# Mutations in a minibinder against a nucleotidyltransferase domain-containing protein

The target is a nucleotidyltransferase domain-containing protein from Bacteroidota.

Target sequence: MDTATREYLLAKKEKVSKQFKKVMQELYGERLAKVILYGSYARGDFHEESDIDFLVVLNDESINTFREVKFVNEQINKIVLEWSMAISFVPMNIKRFEKAKTPLLHFIRKEGKIL

Starting binder, a minibinder and the first current lead: NAAASRWILFSLPGGGVRIFVKAEVFDKLERAYRAALRADGIDDEDDLDEDERYEKMKEAAKDFPDDDVRVERRPQ

Predicted complex (target, then binder):
Amino acid sequence: MDTATREYLLAKKEKVSKQFKKVMQELYGERLAKVILYGSYARGDFHEESDIDFLVVLNDESINTFREVKFVNEQINKIVLEWSMAISFVPMNIKRFEKAKTPLLHFIRKEGKIL
Amino acid sequence: NAAASRWILFSLPGGGVRIFVKAEVFDKLERAYRAALRADGIDDEDDLDEDERYEKMKEAAKDFPDDDVRVERRPQ
Repeated sequence: MDTATREYLLAKKEKVSKQFKKVMQELYGERLAKVILYGSYARGDFHEESDIDFLVVLNDESINTFREVKFVNEQINKIVLEWSMAISFVPMNIKRFEKAKTPLLHFIRKEGKIL
Repeated sequence: NAAASRWILFSLPGGGVRIFVKAEVFDKLERAYRAALRADGIDDEDDLDEDERYEKMKEAAKDFPDDDVRVERRPQ
């Protein structure tokens, strides 16, 4: 990937990340604990077809992933359409975020960017 | 009738399984996925790795038309 394309995608990633966090704050309010950028855009090894990966940590004691996806989907799609940039949304409750030892959370704790 | 997005795009926990599903069958897909987990005695999908989650979601989606559900394995 050439330098001009890379800088263009980095600029889009910054704007998308800010808008995504704002939308999550609006939808979730006090339920929202953190928004974390992870994956190739956090590491810097993204390509033109990479998703922007967001972990959304919620203060709830438990959550249902399918219900959270249904709740946010319309607003996420507006961002995707505005910026032509695919978004991966992964919700997680705070207890699981703090306790789980999965490979994904290992990488997020090491390389994730809290927004 | 203005069409809202008819598709829901999401990933299972872990990020290695990406799903495209029509909104009208989203709840039915969730029930099929949980039934597939129960059929194999899996109480917590967090015990699965990403390949196993992928195979379970493909099993759940097997009876849906290809136009209604698409399941992708993402590298991690």

The structures and the effects on binding described here all come from computation; they are reasonable guesses by a predictive model, and none has been measured.

## The acidic loop and the first binder loop

The first round changes aspartate 46 to glutamine, in the loop that leads into the binder's second helix. The mutation is predicted to be neutral, and the current lead stays as it is. In the lead, Asp46 lies against the target's Arg96 and forms a salt bridge with it. Gln46 is polar but uncharged, so the salt bridge goes, leaving only slight contact with the target's Ile63, Asn93 and Arg96. A plausible reading is that this one charge pair adds little in the starting pose.

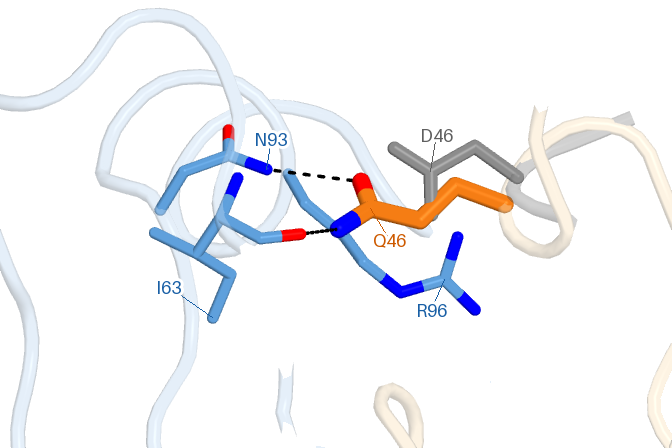
Aspartate 46 to glutamine, with the old side chain in gray, the new one in orange and the target's Ile63, Asn93 and Arg96 in blue. Here and below, any dashes link polar atoms that lie close in one sampled model; a bond that most other predictions lack is treated as absent in the text.

The next round combines proline 13 to phenylalanine, valine 25 to asparagine and isoleucine 42 to aspartate. Together they are expected to leave affinity about where it was, and none is kept. Position 13 is in the loop after the binder's first strand, where Pro13 makes only glancing contact with the target's Thr65, Val90 and Arg96. Phe13 rests more firmly on the target's Met92 and Arg96. Positions 25 and 42 are in loops with no steady target contact before or after. The larger surface at position 13 brings no visible gain, perhaps because phenylalanine cannot hydrogen-bond through its side chain to the polar groups nearby.

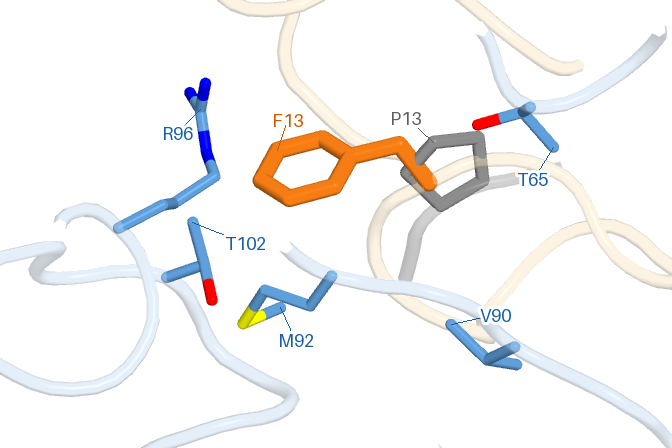
Proline 13 to phenylalanine, with the target's Thr65, Val90, Met92, Arg96 and Thr102.

## Strand 2, helix 1 and the C-terminal tail

Here arginine 18 becomes tyrosine, aspartate 27 becomes glutamate and glutamate 30 becomes aspartate. The model rates the trio less likely to bind than the current lead, which is retained. Arg18, on the second strand, has a salt bridge with the target's Asp51; Tyr18 only brushes the target's Asp51, Asp53 and Ser88. On the first helix, Glu27 keeps the salt bridge that Asp27 makes with the target's Lys70. Asp30 still lies against the target's Phe66 but loses Glu30's hydrogen bond to the target's Asn64. The lost charge pairing at position 18 may contribute, since tyrosine carries no positive charge to offer an aspartate, but the round cannot separate its three changes.

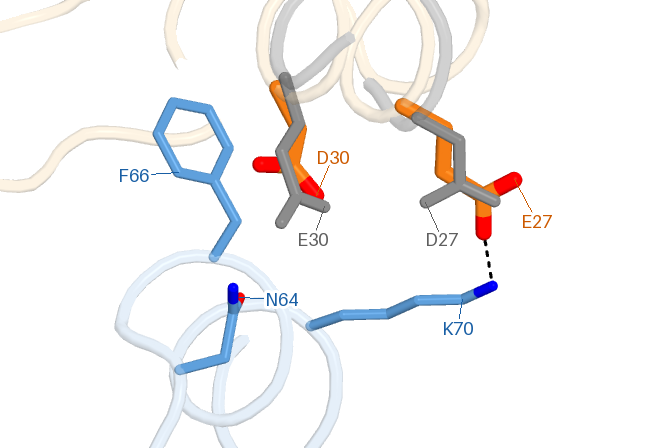
Aspartate 27 to glutamate and glutamate 30 to aspartate, with the target's Asn64, Phe66 and Lys70.

Another triple follows: leucine 9 to phenylalanine on the first strand, phenylalanine 26 to methionine on the first helix, and arginine 74 to lysine in the C-terminal tail. Predicted binding is essentially unchanged, so the lead does not move. Both Leu9 and Phe9 touch the target only lightly. Met26 covers the same target residues as Phe26, namely Phe66, Val69 and Lys70. Lys74 keeps the salt bridges of Arg74 with the target's Asp51 and Asp53, though not its hydrogen bond to the target's Ser88. The likely reason for the flat result is that each replacement keeps the character of the original, greasy for greasy and positive for positive.

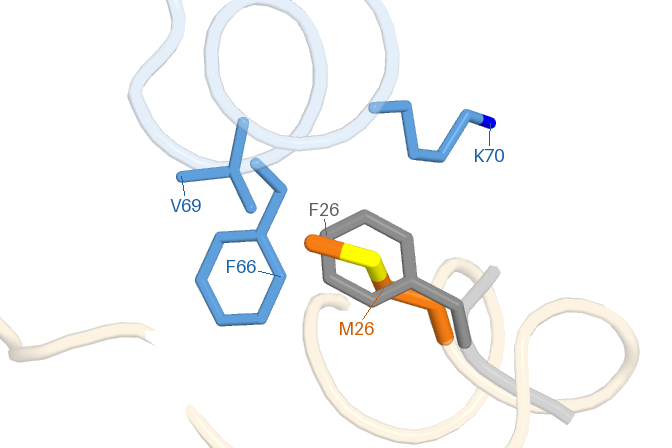
Phenylalanine 26 to methionine, with the target's Phe66, Val69 and Lys70.

Glutamine 76 to asparagine alters the last residue of the binder. It is predicted to be neutral and is not carried forward. Gln76 has only a light touch on the target's Leu104, and the shorter Asn76 has no steady contact at all. With so little there to lose, a flat outcome is unsurprising.

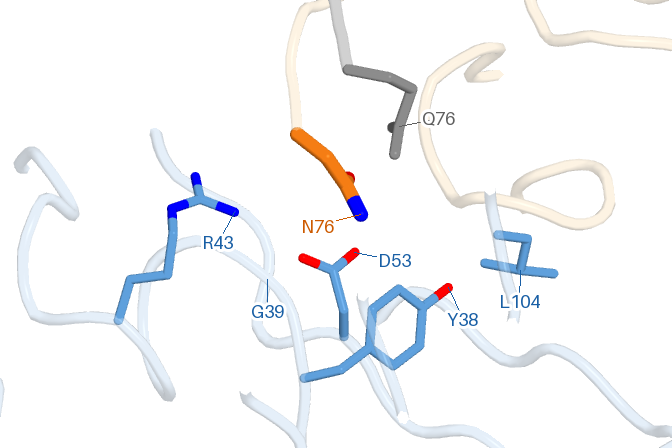
Glutamine 76 to asparagine, with the target's Tyr38, Gly39, Arg43, Asp53 and Leu104.

Glutamate 24 to aspartate falls in the loop between the second strand and the first helix. The model expects no real change in affinity, and the current lead stands. Neither side chain has steady contact with the target, and the negative charge is the same, so the interface has little reason to respond.

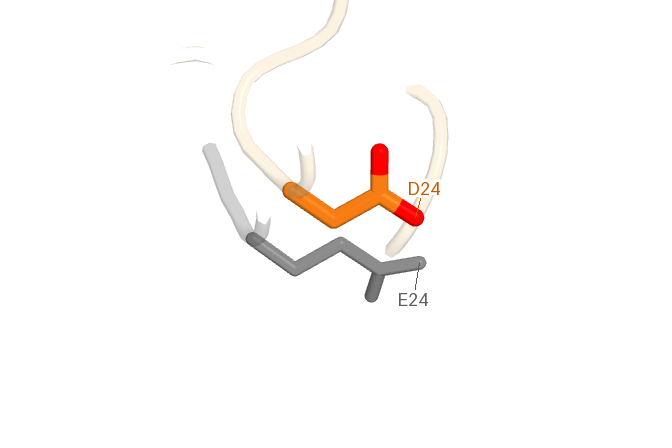
Glutamate 24 to aspartate, with no target residue close enough to be drawn.

Arginine 34 to threonine is on the first helix. This mutation, too, is predicted to be neutral and is set aside. Arg34 grazes the target's Asn64, while the smaller Thr34 does not reach the target steadily. The binder's Leu29 now rests on the target's Phe66. The original contact is probably too slight for its loss to matter.

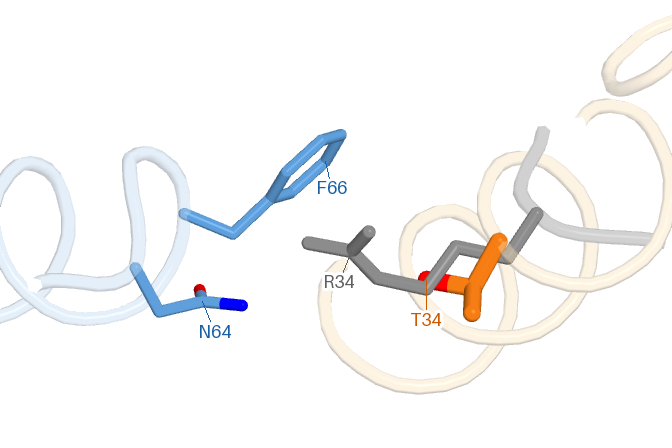
Arginine 34 to threonine, with the target's Asn64 and Phe66.

## Position 13 and position 46

Proline 13 to glutamine returns to the loop after the first strand. It is predicted to strengthen binding by a large margin, and the current lead now carries Gln13. Where Pro13 has only passing contacts, Gln13 lies against the target's Ile63, Met92 and Arg96, and its side chain hydrogen-bonds to both the backbone and the side chain of the target's Asn93. The whole pose shifts as well. The binder's Leu9 settles on the target's Ser88, Phe10 reaches the target's Thr65, and Ser11 forms a backbone-to-backbone hydrogen bond with the target's Phe89. Glu30's hydrogen bond to the target's Asn64 and Arg74's salt bridge with the target's Asp51 are lost. Glutamine's polar side chain can make hydrogen bonds that the side chains of proline and phenylalanine cannot, which probably helps hold this new pose.

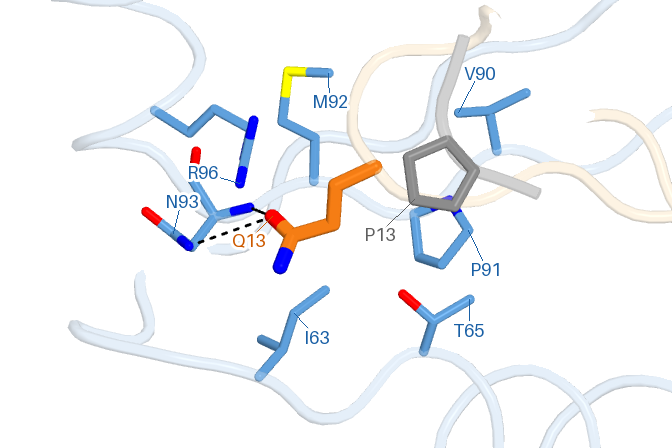
Proline 13 to glutamine, with the target's Ile63, Thr65, Val90, Pro91, Met92, Asn93 and Arg96.

Aspartate 46 to glutamine is now tried again, this time beside Gln13. It is expected to reduce affinity sharply, and Asp46 remains in the lead. Gln46 gives up the salt bridge with the target's Arg96 but makes hydrogen bonds to that residue and to the backbone of the target's Pro91. Nearby, the binder's Asp44 gains a salt bridge with Arg96. The pose shifts again, however, and the contacts of Leu9 with Ser88, Phe10 with Thr65 and Ser11 with Phe89 all disappear. Since the same mutation is neutral in the starting pose, the loss of these strand contacts seems a better explanation than the missing charge alone.

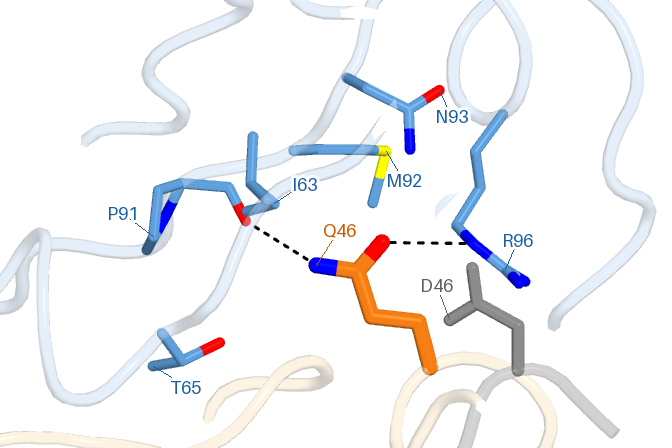
Aspartate 46 to glutamine beside Gln13, with the target's Ile63, Thr65, Pro91, Met92, Asn93 and Arg96.

## Strand 1, its loop and the helix behind it

This round joins isoleucine 8 to asparagine and phenylalanine 10 to methionine, both on the first strand, with tyrosine 33 to leucine on the first helix. The combination is predicted to be strongly deleterious, and the lead is unchanged. Ile8 sits on the target's Asn73, whereas Asn8 has no steady contact. Phe10 covers the target's Thr65, Phe66 and Val69; Met10 keeps only Val69. Leu33 still meets the target's Phe66, as Tyr33 does. The pose moves, and Ser11 loses its contacts with the target's Phe89 and Val90. Reduced hydrophobic and aromatic cover on the first strand is a reasonable suspect, though no single mutation can be blamed.

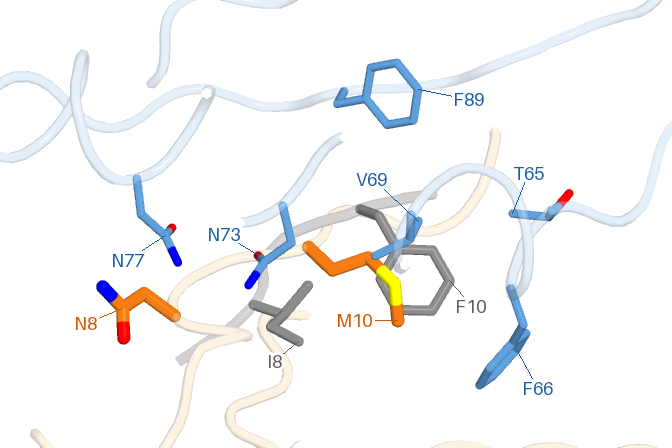
Isoleucine 8 to asparagine and phenylalanine 10 to methionine, with the target's Thr65, Phe66, Val69, Asn73, Asn77 and Phe89.

Glutamine 13 to lysine, glycine 15 to serine and valine 21 to alanine are tested together. By the model, the result is much less likely to bind, and Gln13 stays. Before the change, Gln13 has its hydrogen bonds to the target's Asn93, Gly15 has slight contact with the target's Val90 and Leu104, and Val21, on the second strand, has no steady contact. Afterwards the model cannot place the binder with any confidence, so there are no new contacts to compare. Lysine would bring a positive charge near the target's Arg96, which may hurt, but the three changes remain entangled.

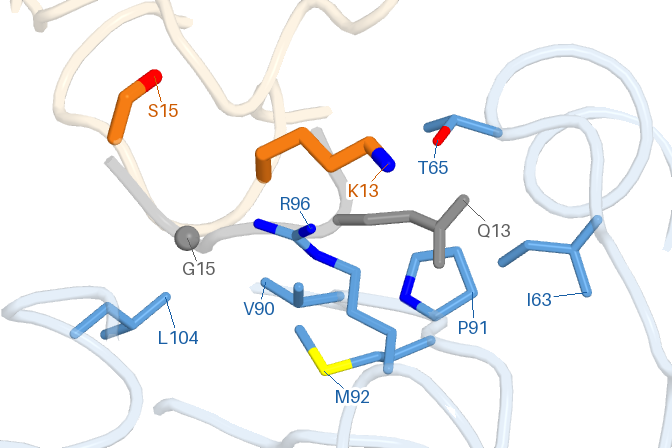
Glutamine 13 to lysine and glycine 15 to serine, with the target's Ile63, Thr65, Val90, Pro91, Met92, Arg96 and Leu104.

Next come glycine 14 to alanine in the loop, phenylalanine 26 to leucine on the first helix and glutamine 76 to methionine at the tail. As a set they are predicted to weaken binding greatly, and none enters the lead. Ala14 has the same slight contacts as Gly14. Leu26 holds on to the target's Phe66 but exchanges Val69 for Lys70. Met76 gains greasy contact, adding the target's Leu104 and Phe107 to Pro103. Elsewhere, Arg18 loses its salt bridge with the target's Asp53, while Glu30 gains one with the target's Lys70. These mixed changes do not account for so large a drop.

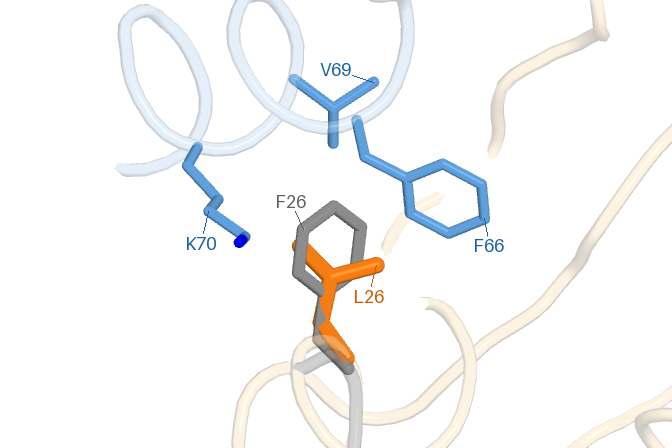
Phenylalanine 26 to leucine, with the target's Phe66, Val69 and Lys70.

Valine 25 to alanine is a single change in the loop just before the first helix. It is expected to reduce affinity, though less drastically than the previous set, and Val25 is retained. Neither residue has steady contact with the target, so the interface offers no explanation. Asparagine at this position sits in a neutral combination in the starting pose, which makes a simple rule harder still to draw.

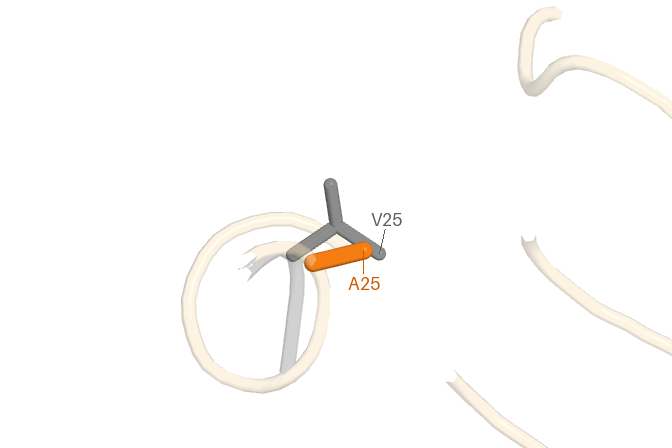
Valine 25 to alanine, with no target residue close enough to be drawn.

Phenylalanine 10 to isoleucine, serine 11 to phenylalanine and glutamate 30 to leucine form the next set. The model judges it far less likely to bind, and the current lead holds. Phe10 covers the target's Thr65, Phe66 and Val69; Ser11 pairs backbone to backbone with the target's Phe89 and lies on Val90; Glu30 rests on Phe66. With the mutations in place, no reliable pose emerges. Replacing small Ser11 with bulky phenylalanine may disturb the close approach of the strand, but the set does not isolate that effect.

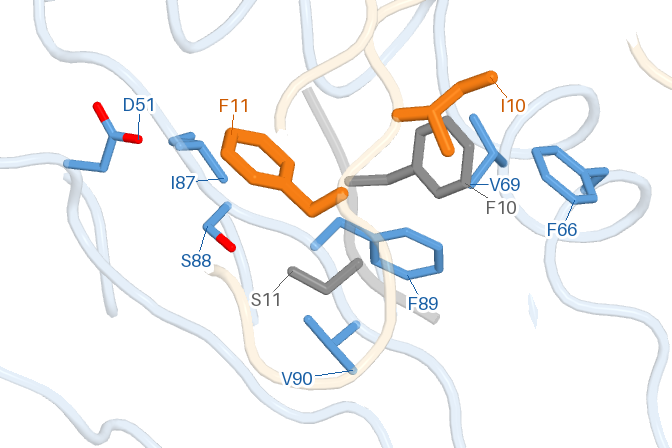
Phenylalanine 10 to isoleucine and serine 11 to phenylalanine, with the target's Asp51, Phe66, Val69, Ile87, Ser88, Phe89 and Val90.

## The second helix and the target's Arg96

Aspartate 46 to glutamine appears once more, now with glutamate 50 to aspartate and arginine 53 to glutamate on the second helix. The trio is predicted to be beneficial, a clear gain, and all three mutations join Gln13 in the current lead. Gln46 has no steady contact, so Asp46's salt bridge with the target's Arg96 is gone. Asp50 only skims the target's Pro103. Arg53 places a positive charge close to Arg96, while Glu53 forms a salt bridge with it. The binder's Asp47 also forms a salt bridge with Arg96, Leu48 hydrogen-bonds to Arg96 through its backbone, and Glu30 gains a salt bridge with the target's Lys70. Exchanging repulsion for attraction at position 53 is the likeliest benefit, although the three mutations are never tested apart in this setting.

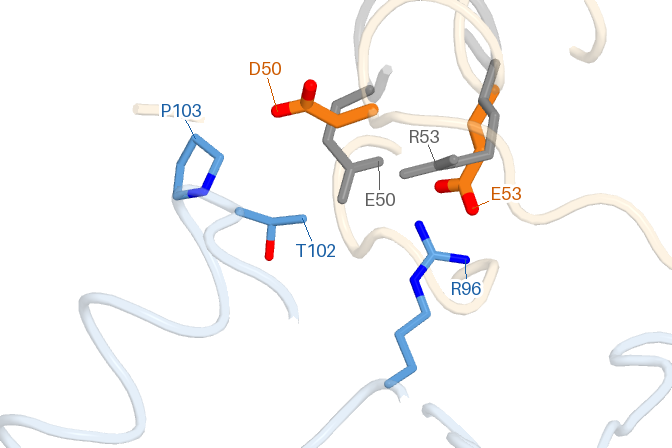
Glutamate 50 to aspartate and arginine 53 to glutamate, with the target's Arg96, Thr102 and Pro103.

Phenylalanine 10 to aspartate, glutamine 13 to lysine and glutamine 76 to leucine are then applied to this lead. They are predicted to be severely deleterious together, and none is kept. Asp10 exchanges Phe10's contacts with the target's Thr65, Phe66 and Val69 for a hydrogen bond to the target's Ser88. Lys13 retains contact with Arg96 but loses the hydrogen bonds to Asn93. Leu76 sits on the target's Pro103. The pose shifts, with Trp7 and Leu9 taking up new positions on the target. A charged residue in place of an aromatic one on a greasy patch probably costs a good deal, but its share cannot be separated from that of Lys13.

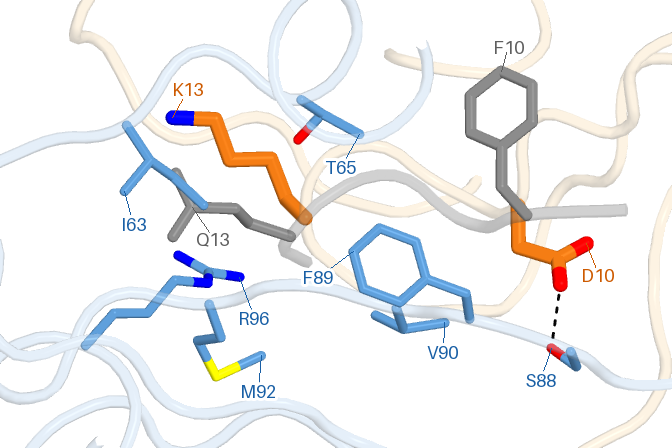
Phenylalanine 10 to aspartate and glutamine 13 to lysine, with the target's Ile63, Thr65, Ser88, Phe89, Val90, Met92 and Arg96.

## The complete interface

The best design overall is the lead that enters that round. It differs from the start by proline 13 to glutamine, aspartate 46 to glutamine, glutamate 50 to aspartate and arginine 53 to glutamate, and it is predicted to bind far more strongly than the starting binder.

Final binder: NAAASRWILFSLQGGGVRIFVKAEVFDKLERAYRAALRADGIDDEQDLDDDEEYEKMKEAAKDFPDDDVRVERRPQ

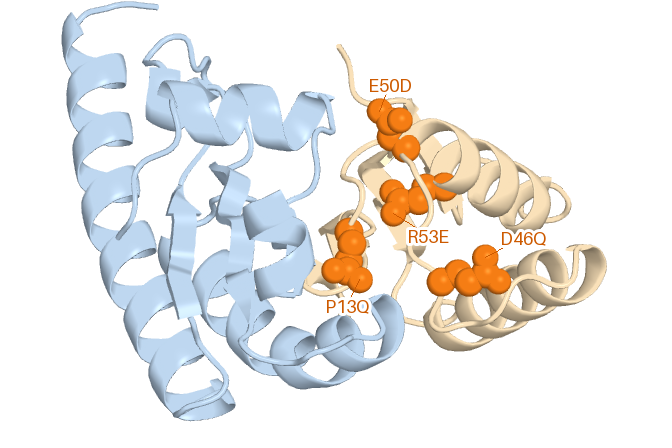
The whole final complex, with the target in pale blue, the binder in pale orange and the side chains that differ from the start as orange spheres.

## What this target wants from a binder

The predictions favor a greasy first strand. Ile8 lies on the target's Asn73, and Phe10 covers Thr65, Phe66 and Val69. Methionine, isoleucine and aspartate at position 10 all appear in sets with large predicted losses, so keeping phenylalanine is the cautious choice, even though no round tests it alone. Small Ser11 fits where the strand pairs with the target's Phe89; the one bulky replacement also belongs to a losing set.

Position 13 gives the clearest lesson. Glutamine alone brings a large predicted gain, with hydrogen bonds to the target's Asn93. Proline and phenylalanine lack that gain, and lysine appears only in sets that fare much worse.

On the first helix, the predictions favor greasy cover over the target's Phe66 from positions 26, 29 and 33, and acids at positions 27 and 30 near Lys70. Methionine at position 26 is tolerated in the starting pose, while leucine there occurs in a losing set that its contacts do not explain. On the second strand, Arg18 suits the target's acidic Asp51 and Asp53, and its one replacement, tyrosine, belongs to a weaker set.

Around the target's Arg96, negative charge looks favorable, as with Asp47 and Glu53 in the final design, and a positive charge at position 53 is best avoided. Position 46 depends on its surroundings: glutamine there is neutral at first, strongly harmful beside Gln13 alone, and acceptable once the second helix changes too. Lack of contact is no guarantee of freedom either, since Val25 touches nothing on the target, yet its change to alanine is predicted to weaken binding.